The target is a DUF4377 domain-containing protein.

Target sequence: MKNMIILLTLVLSLSPMVQEQTITATYNGFEDDTYYFSGEDGNPYEFQDVDDSVWDSFDLLDASTVDRLYKVSYTIDEELDNETGDTYESYRITKLVLIK

Starting nanobody sequence: AVQLQASGGGFVQPGGSLRLSCAASGLIFSNNGLGWFRQAPGKEREFVSAIKWSDGTTYYADSVKGRFTISRDNSKNTVYLQMNSLRAEDTATYYCARVRGFRENRVITPSTADVWGQGTQVTVSS

Co-folded model of the target and the binder:
């Protein structure tokens, strides 16, 4: 049983700290706990969380940041739902660079 | 969507203590925090205290440092504000809020909050 406990611990420690991904997208605004972007690839992108350092440059709750084009860096994190005990995916912005 | 419910307000004499609770239903993300703001009649809503969800870092307004303590129950999505040595100036409606954009040099203001709970009244009077 020790080996199974070690394996379970390893699986939990492999929560995806996950490769950073980068897109170019227009910011559509914040609504219903979600930051909405329209990617140049034609895909919608929905982010749940934003790293603190992004707020130094961009207040994503302010209208002045909306309808502008950004290079968006993000990760997809596995988070724990404390109420259910299940994991879920959370999209988190790690870096935002204004293009125009 | 996150909903926040504040409770624990009441009447207390100067020098007394109260403990406020804020229960969150829904998801609180790592870079979020929960905190407390207050508003006295005729005054602007002002920051009181907050705790960052990921690491438990605490923040306090200068006016409450040393008297108020914010804490969190990891198992319940709940934060507490222990208010000791209460003064008449602490009389206000207290609001729980979700905050974001924590930085060591960032001032926490009502504009950093994106979700608000109902208020709970704290009255400090002899």
């Amino acid at each position: 049983m020790k080996n199974m406990i070690i394996l379970l611990t390893l699986v939990l420690s492999l929560s995806p700290m996950v490769q950073e991904q980068t897109i170019t997208a227009t910011y559509n605004g914040f609504e219903d706990d979600t930051y909405y972007f329209s990617g140049e690839d034609g895909n919608p992108y929905e982010f749940q969380d934003v790293d603190d350092s992004v707020w130094d440059s961009f207040d994503l709750l302010d209208a002045s940041t909306v309808d502008r084009l950004y290079k968006v860096s993000y990760t997809i994190d596995e988070e724990l739902d404390n109420e259910t005990g299940d994991t879920y995916e959370s999209y988190r912005i790690t870096k935002l660079v204004l293009i125009k | 969507a996150v909903q926040l419910q504040a409770s624990g307000g009441g009447f207390v004499q100067p020098g007394g203590s109260l403990r406020l609770s804020c229960a969150a239903s829904g998801l609180i993300f790592s870079n979020n925090g929960l905190g407390w703001f207050r508003q006295a009649p005729g005054k602007e809503r002002e920051f009181v205290s907050a705790i960052k969800w990921s690491d438990g870092t605490t923040y306090y307004a200068d006016s409450v440092k040393g008297r108020f303590t914010i804490s969190r129950d990891n198992s319940k999505n709940t934060v507490y504000l222990q208010m000791n040595s209460l003064r008449a100036e602490d009389t206000a409606t207290y609001y729980c809020a979700r905050v974001r954009g924590f930085r060591e040099n960032r001032v926490i203001t009502p504009s950093t909050a994106d979700v608000w709970g109902q208020g709970t009244q704290v009255t400090v009077s002899s």

All structures and effects on binding here are computed predictions, untested by experiment.

## Design 1: D114S

Problem: In the binder's CDR3 loop, D114 rests against target F30 and L61. What does shortening it to serine do?

Solution: Computed binding goes down, and the starting design remains the incumbent. The variant cannot be placed reliably on the target. Serine may be too small to preserve the fit.

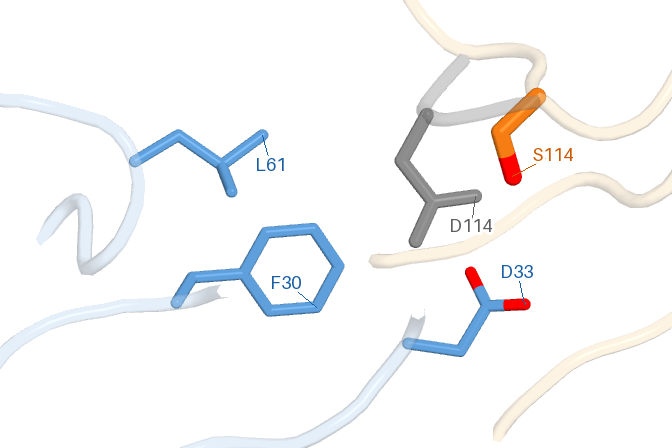
D114S beside target F30, D33 and L61, with the old side chain gray, the new one orange and target residues blue. Each close-up shows one of several predicted models, with close polar atoms joined by dashes; the text follows the consensus of the predictions, so the two can differ.

## Design 2: F29L

Problem: The ring of F29, in CDR1, lies against target Q48, D49, Y88 and S90. How does leucine compare?

Solution: It ranks lower and is dropped. No dependable binding arrangement emerges, but a plausible reading is that this patch prefers a flat ring to a branched aliphatic group.

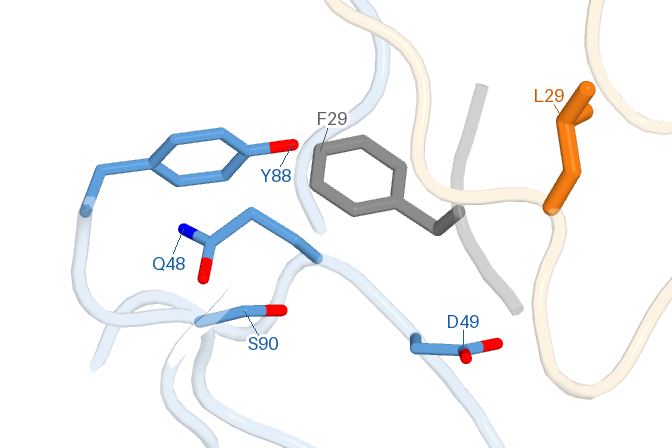
F29L with target Q48, D49, Y88 and S90.

## Design 3: F29H and T112A

Problem: F29H puts histidine at that same patch, while T112A changes a CDR3 residue with no lasting target contact. How does the pair fare?

Solution: The pair is predicted to improve binding, and this design becomes the incumbent. H29 still lies against target Q48, D49 and Y88 and adds hydrogen bonds to D33 and Y88. Binder G26, S30 and N31 gain hydrogen bonds to target E83, E79 and V50, respectively, while binder V2 loses its bond to D33. A polar ring probably suits this polar patch, although this comparison cannot separate the substitutions.

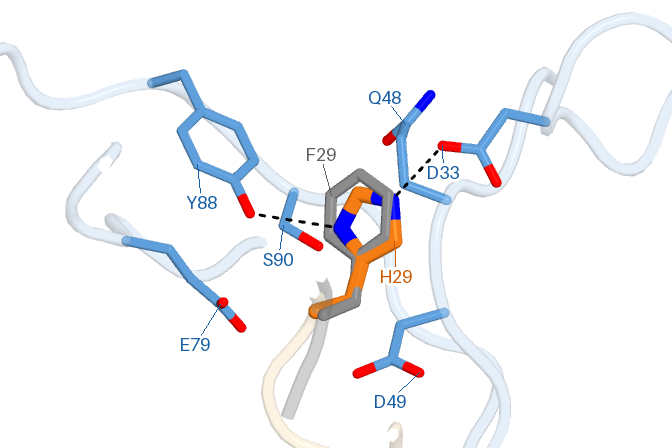
F29H among target D33, Q48, D49, E79, Y88 and S90.

## Design 4: G26Y and F102L

Problem: G26 in CDR1 and F102 in CDR3 make backbone hydrogen bonds to target E83 and D52, respectively. What follows from G26Y with F102L?

Solution: Computed binding drops sharply, so neither is kept. The model finds no convincing complex. Tyrosine might disfavor a backbone shape that glycine allows, but losing the F102 ring could also matter.

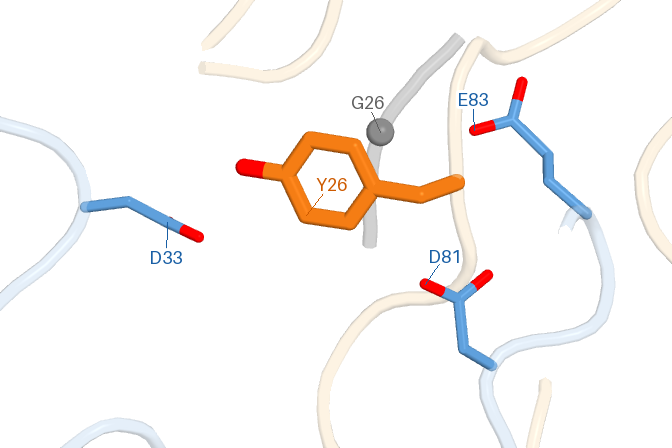
G26Y laid onto the incumbent's pose, near target D33, D81 and E83.

## Design 5: L27D and G101D

Problem: L27 in CDR1 sits against target D81 and Y88, and G101 in CDR3 grazes target D52 and W55. What if both become aspartate?

Solution: By the model, this design is far less likely to bind, and it is discarded. Its placement is uncertain. Each substitution brings negative charge toward a target aspartate, so repulsion at either site is plausible.

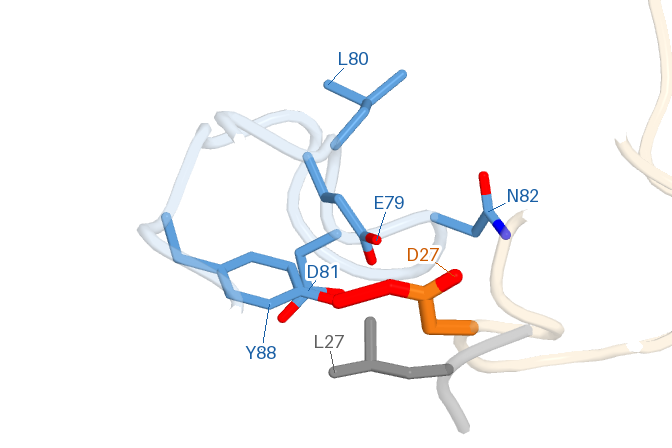
L27D near target E79, D81, N82 and Y88.

## Design 6: L27Y

Problem: L27Y alone offers target D81 and Y88 an aromatic ring in place of leucine. Where does it rank?

Solution: It ranks far lower, and leucine stays. There is no trustworthy complex to inspect, though tyrosine may be too bulky for a site that accommodates a smaller nonpolar group.

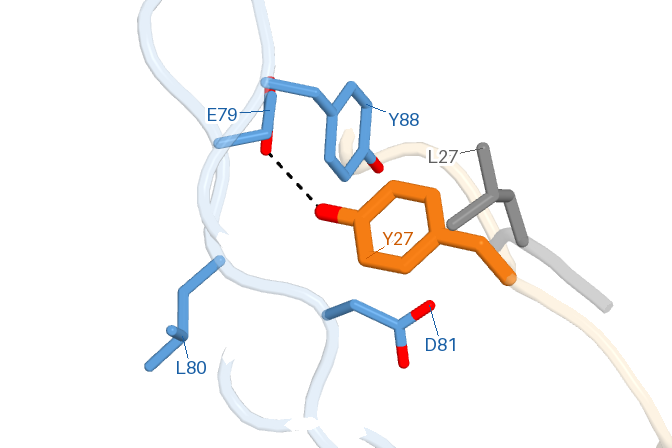
L27Y beside target E79, L80, D81 and Y88.

## Design 7: V99I

Problem: V99 in CDR3 makes no consistent contact with the target. What is the effect of isoleucine, one carbon larger?

Solution: Computed binding goes up greatly, and V99I joins the incumbent. I99 has no consistent contact either, but its neighbor R100 now lies against target F30, forms a salt bridge with D33 and hydrogen-bonds to Y35. R100 gives up target D59, and binder F102 and R103 lose contacts with target D52. The added bulk probably acts indirectly, by reshaping CDR3.

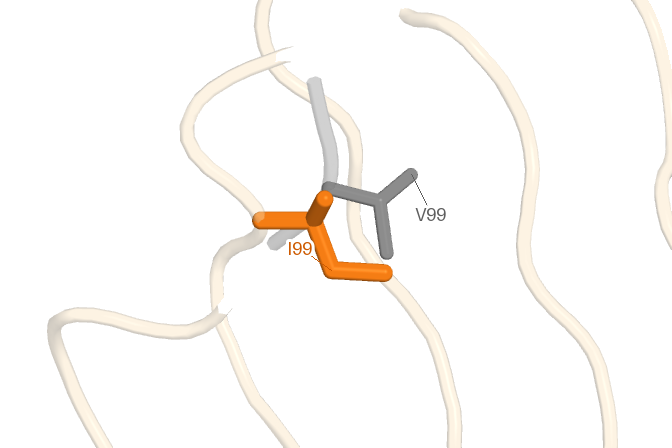
V99I, with no target residue close enough to draw.

## Design 8: N31Q and N32Q

Problem: In CDR1, N31 nestles against target D49 and V50 and hydrogen-bonds to both and to D51, while binder N32 only brushes D49. What happens when both lengthen to glutamine?

Solution: The pair is predicted to impair binding severely and is not kept. Q31 touches target D49 and R92 without the former hydrogen bonds, and Q32 remains peripheral. The binder shifts, with H29 and R100 losing their bonds to target D33. The network may depend on the short reach of N31, though neither substitution is tested alone.

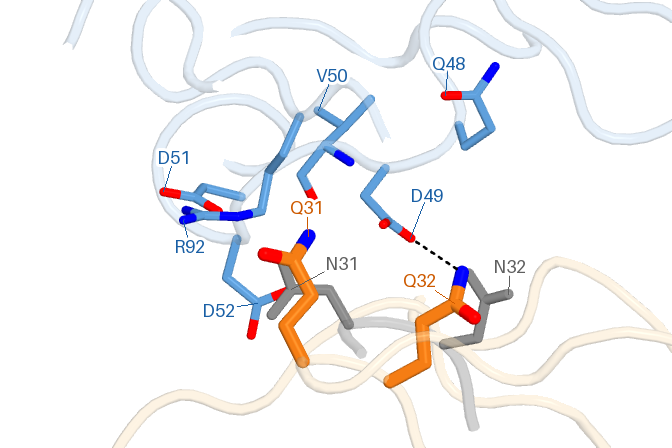
N31Q and N32Q with target Q48, D49, V50, D51, D52 and R92.

## Design 9: H29F

Problem: Binder H29 hydrogen-bonds to target D33 and Y88 and contacts Q48 and D49. With A112 and I99 in place, how does phenylalanine compare?

Solution: It ranks much lower, so H29 is retained. F29 covers the same residues but makes neither hydrogen bond. This single substitution suggests that the ring's polarity adds something beyond its shape.

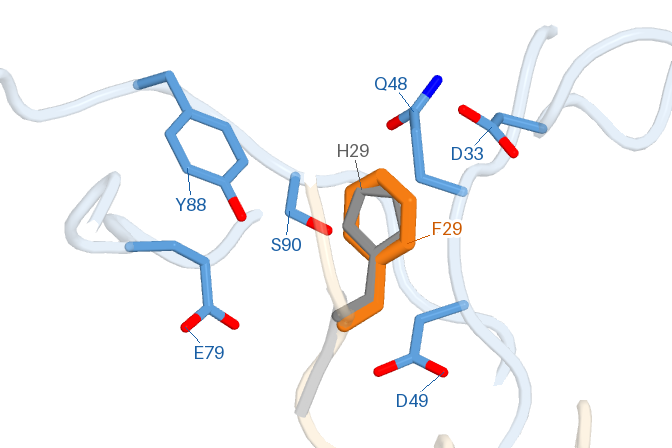
H29F among target D33, Q48, D49 and Y88.

## Design 10: K52N

Problem: K52 in the binder's CDR2 forms a salt bridge with D52 on a target helix. What does asparagine do here?

Solution: Computed binding falls steeply, and lysine stays. The variant has no reliable pose. Neutral asparagine cannot form the salt bridge and may be too short to replace it with a hydrogen bond.

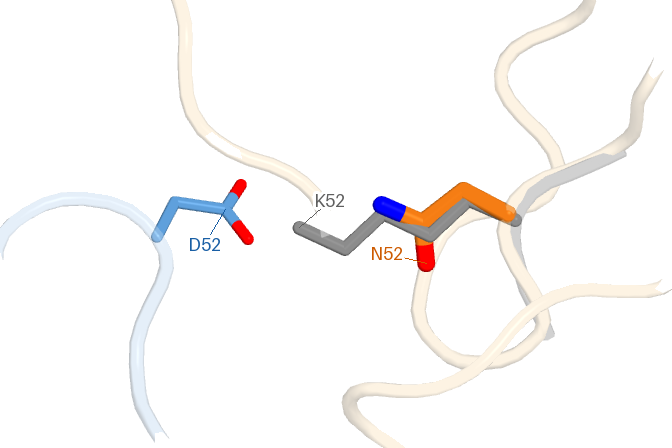
K52N laid onto the incumbent's pose, beside target D52.

## Design 11: R98Y

Problem: R98 in CDR3 pairs its positive charge with target D33. How does tyrosine fare in its place?

Solution: The model makes this design less likely to bind, leaving the incumbent unchanged. Y98 only skims D33. Binder R100 gains packing against D33 but loses its contacts with target Y35 and the Q48 backbone. The missing salt bridge and the disturbed neighbor probably both contribute.

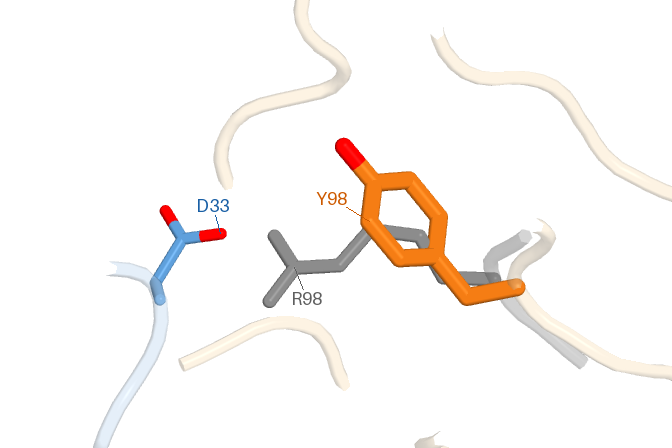
R98Y beside target D33.

## Design 12: I108N

Problem: I108 in CDR3 has no persistent partner on the target. What comes of exchanging it for polar asparagine?

Solution: The design ranks higher and becomes the incumbent. N108 also lacks a persistent partner, but binder F102 regains its backbone hydrogen bond to target D52, and binder R103 meets D52 and forms a salt bridge with D56. R103 leaves target W55, and binder E104 loses a backbone bond to D56. The loop seems to settle more favorably along the target helix.

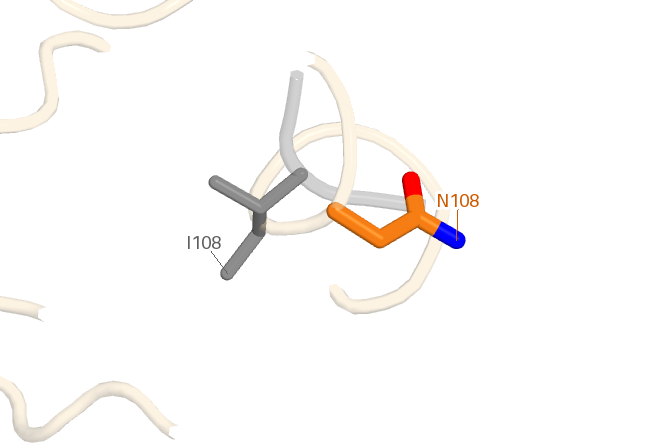
I108N, with no target residue near enough to show.

## Design 13: R106E

Problem: R106 in CDR3 leans on target W55 and forms a salt bridge with D59. What does reversing its charge do?

Solution: Computed binding goes down a long way, and arginine is kept. E106 has no stable target contact. Binder R103 trades target D52 and D56 for W55, while binder E104 meets target D52 and S53. The acidic surface probably repels glutamate, and the new packing appears not to repay the lost salt bridges.

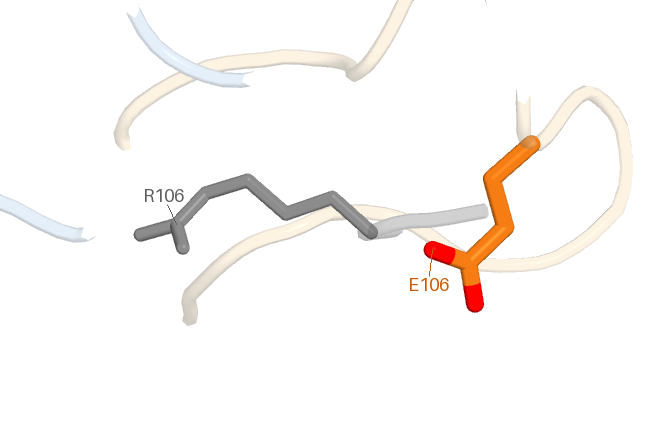
R106E with the old binder laid onto the new pose and no target residue close enough to draw.

## Design 14: N31E and G101W

Problem: Binder N31 bonds to target D49, V50 and D51, while binder G101 lightly touches target D52 and W55. How do glutamate at 31 and tryptophan at 101 perform?

Solution: Together they rank far lower and are set aside. No credible complex is predicted. Charge repulsion at 31 or crowding at 101 could each account for this.

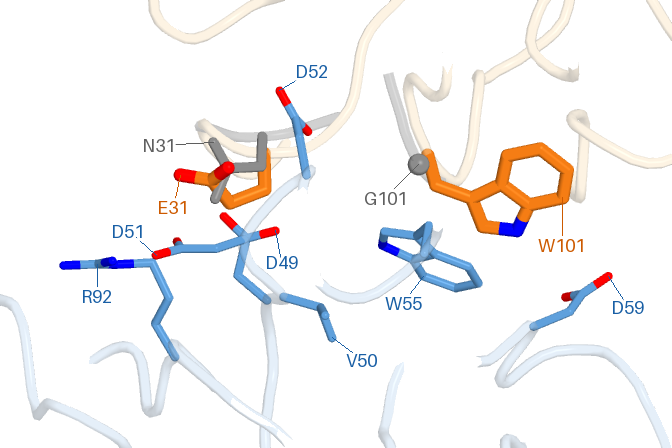
N31E and G101W laid onto the incumbent's pose, near target D49, V50, D51, D52 and W55.

## Design 15: R100N

Problem: Binder R100 contacts target F30, W55 and L61, with a salt bridge to D33 and a hydrogen bond to Y35. What happens with asparagine?

Solution: Computed binding is about the same, and the incumbent stands. N100 keeps the Y35 bond and the packing against W55 and L61, but loses F30 and D33. The retained contacts may be the ones that matter most here.

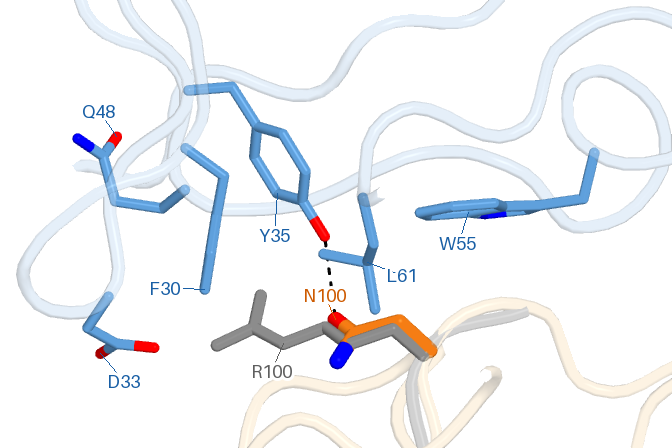
R100N among target F30, D33, Y35, W55 and L61.

## Design 16: K52Y and R103H

Problem: Binder K52 and R103 form salt bridges with target D52 and D56, respectively, and R103 also touches D52. What is the result of K52Y with R103H?

Solution: Binding becomes much less likely, by the model, and neither is carried forward. The pose is unresolved. Removing two positive charges that face an acidic helix is a likely cause, though each one's share is unknown.

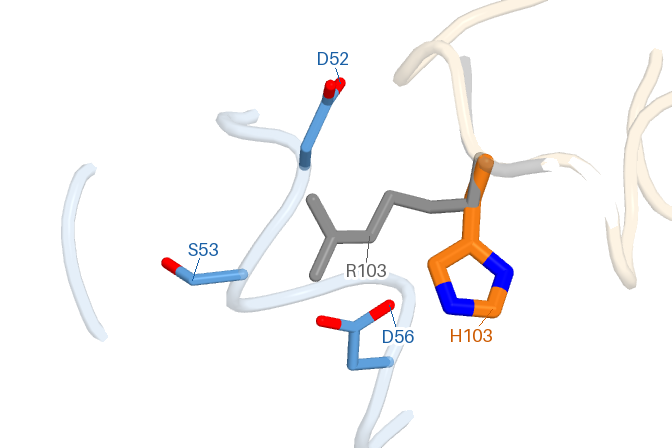
R103H beside target D52, S53 and D56.

## Design 17: N32S and D114E

Problem: Binder N32 grazes target D49, while binder D114 rests on target F30, near the like charge of D33. How does shortening the first to serine and lengthening the second to glutamate turn out?

Solution: The pair is predicted to impair binding greatly, so the incumbent stays. S32 still grazes D49. E114 remains near D33 and touches both F30 and target L61, which binder R100 loses. Binder N74 and R103 add contacts with target N82 and D56, respectively. These modest changes do not explain so large a drop.

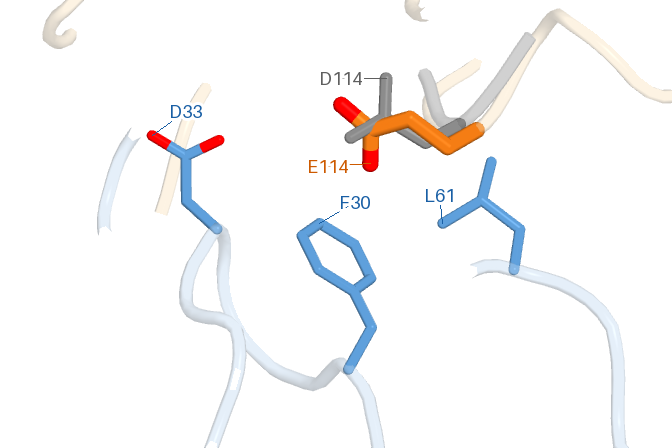
D114E with target F30, D33 and L61.

## Design 18: H29Y and K52H

Problem: Binder H29 hydrogen-bonds to target D33 and Y88, and binder K52 pairs with target D52. Where does H29Y with K52H rank?

Solution: It ranks about level with the incumbent and does not replace it. Y29 lies against target Q48, D49 and Y88 without histidine's hydrogen bonds, and H52 holds D52 through a hydrogen bond. Binder N74 and N77 gain bonds to target N82, which may offset the losses.

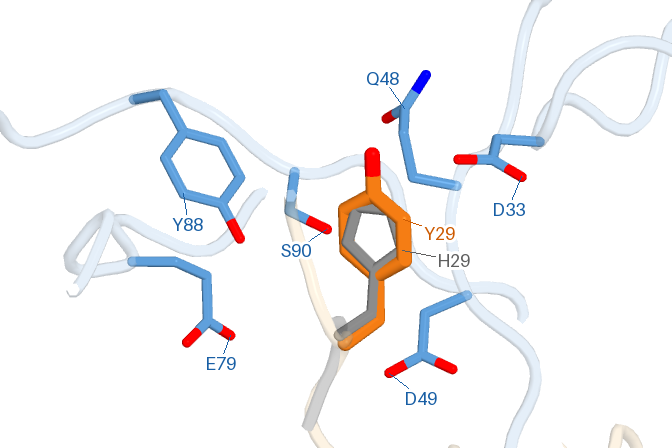
H29Y among target D33, Q48, D49 and Y88.

## What this target wants

The best design overall is design 12, which carries F29H, V99I, I108N and T112A. It ranks far higher than the start, and its interface is predicted with confidence.

Final sequence: AVQLQASGGGFVQPGGSLRLSCAASGLIHSNNGLGWFRQAPGKEREFVSAIKWSDGTTYYADSVKGRFTISRDNSKNTVYLQMNSLRAEDTATYYCARIRGFRENRVNTPSAADVWGQGTQVTVSS

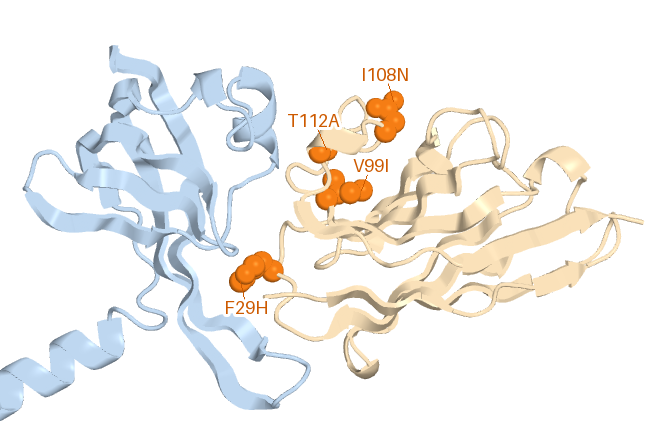
The final complex, with the target pale blue, the binder pale orange and side chains that differ from the start as orange spheres.

The predictions favor a binder that meets this acidic surface with positive charges and hydrogen-bonding groups. In CDR1, that means leucine at 27 against target D81 and Y88, a polar ring at 29, and asparagine at 31 along target D49 to D51. Histidine serves at 29, with tyrosine comparable when paired with K52H.

In CDR2, position 52 appears to need a side chain that can bond to target D52. In CDR3, the predictions favor arginines at 98, 103 and 106, facing target D33, D56 and D59, although 103 is never varied alone. Position 100 accepts arginine or asparagine, both of which reach target Y35, W55 and L61. Binder I99 and N108 are favored too, probably for their influence on loop shape.

The predictions argue against new acidic residues facing the target's aspartates, tyrosine at 27 or 98, a purely nonpolar side chain at 29, and asparagine at 52. Designs that replace binder G26, G101 or D114 also rank lower, though most of that evidence comes from paired substitutions.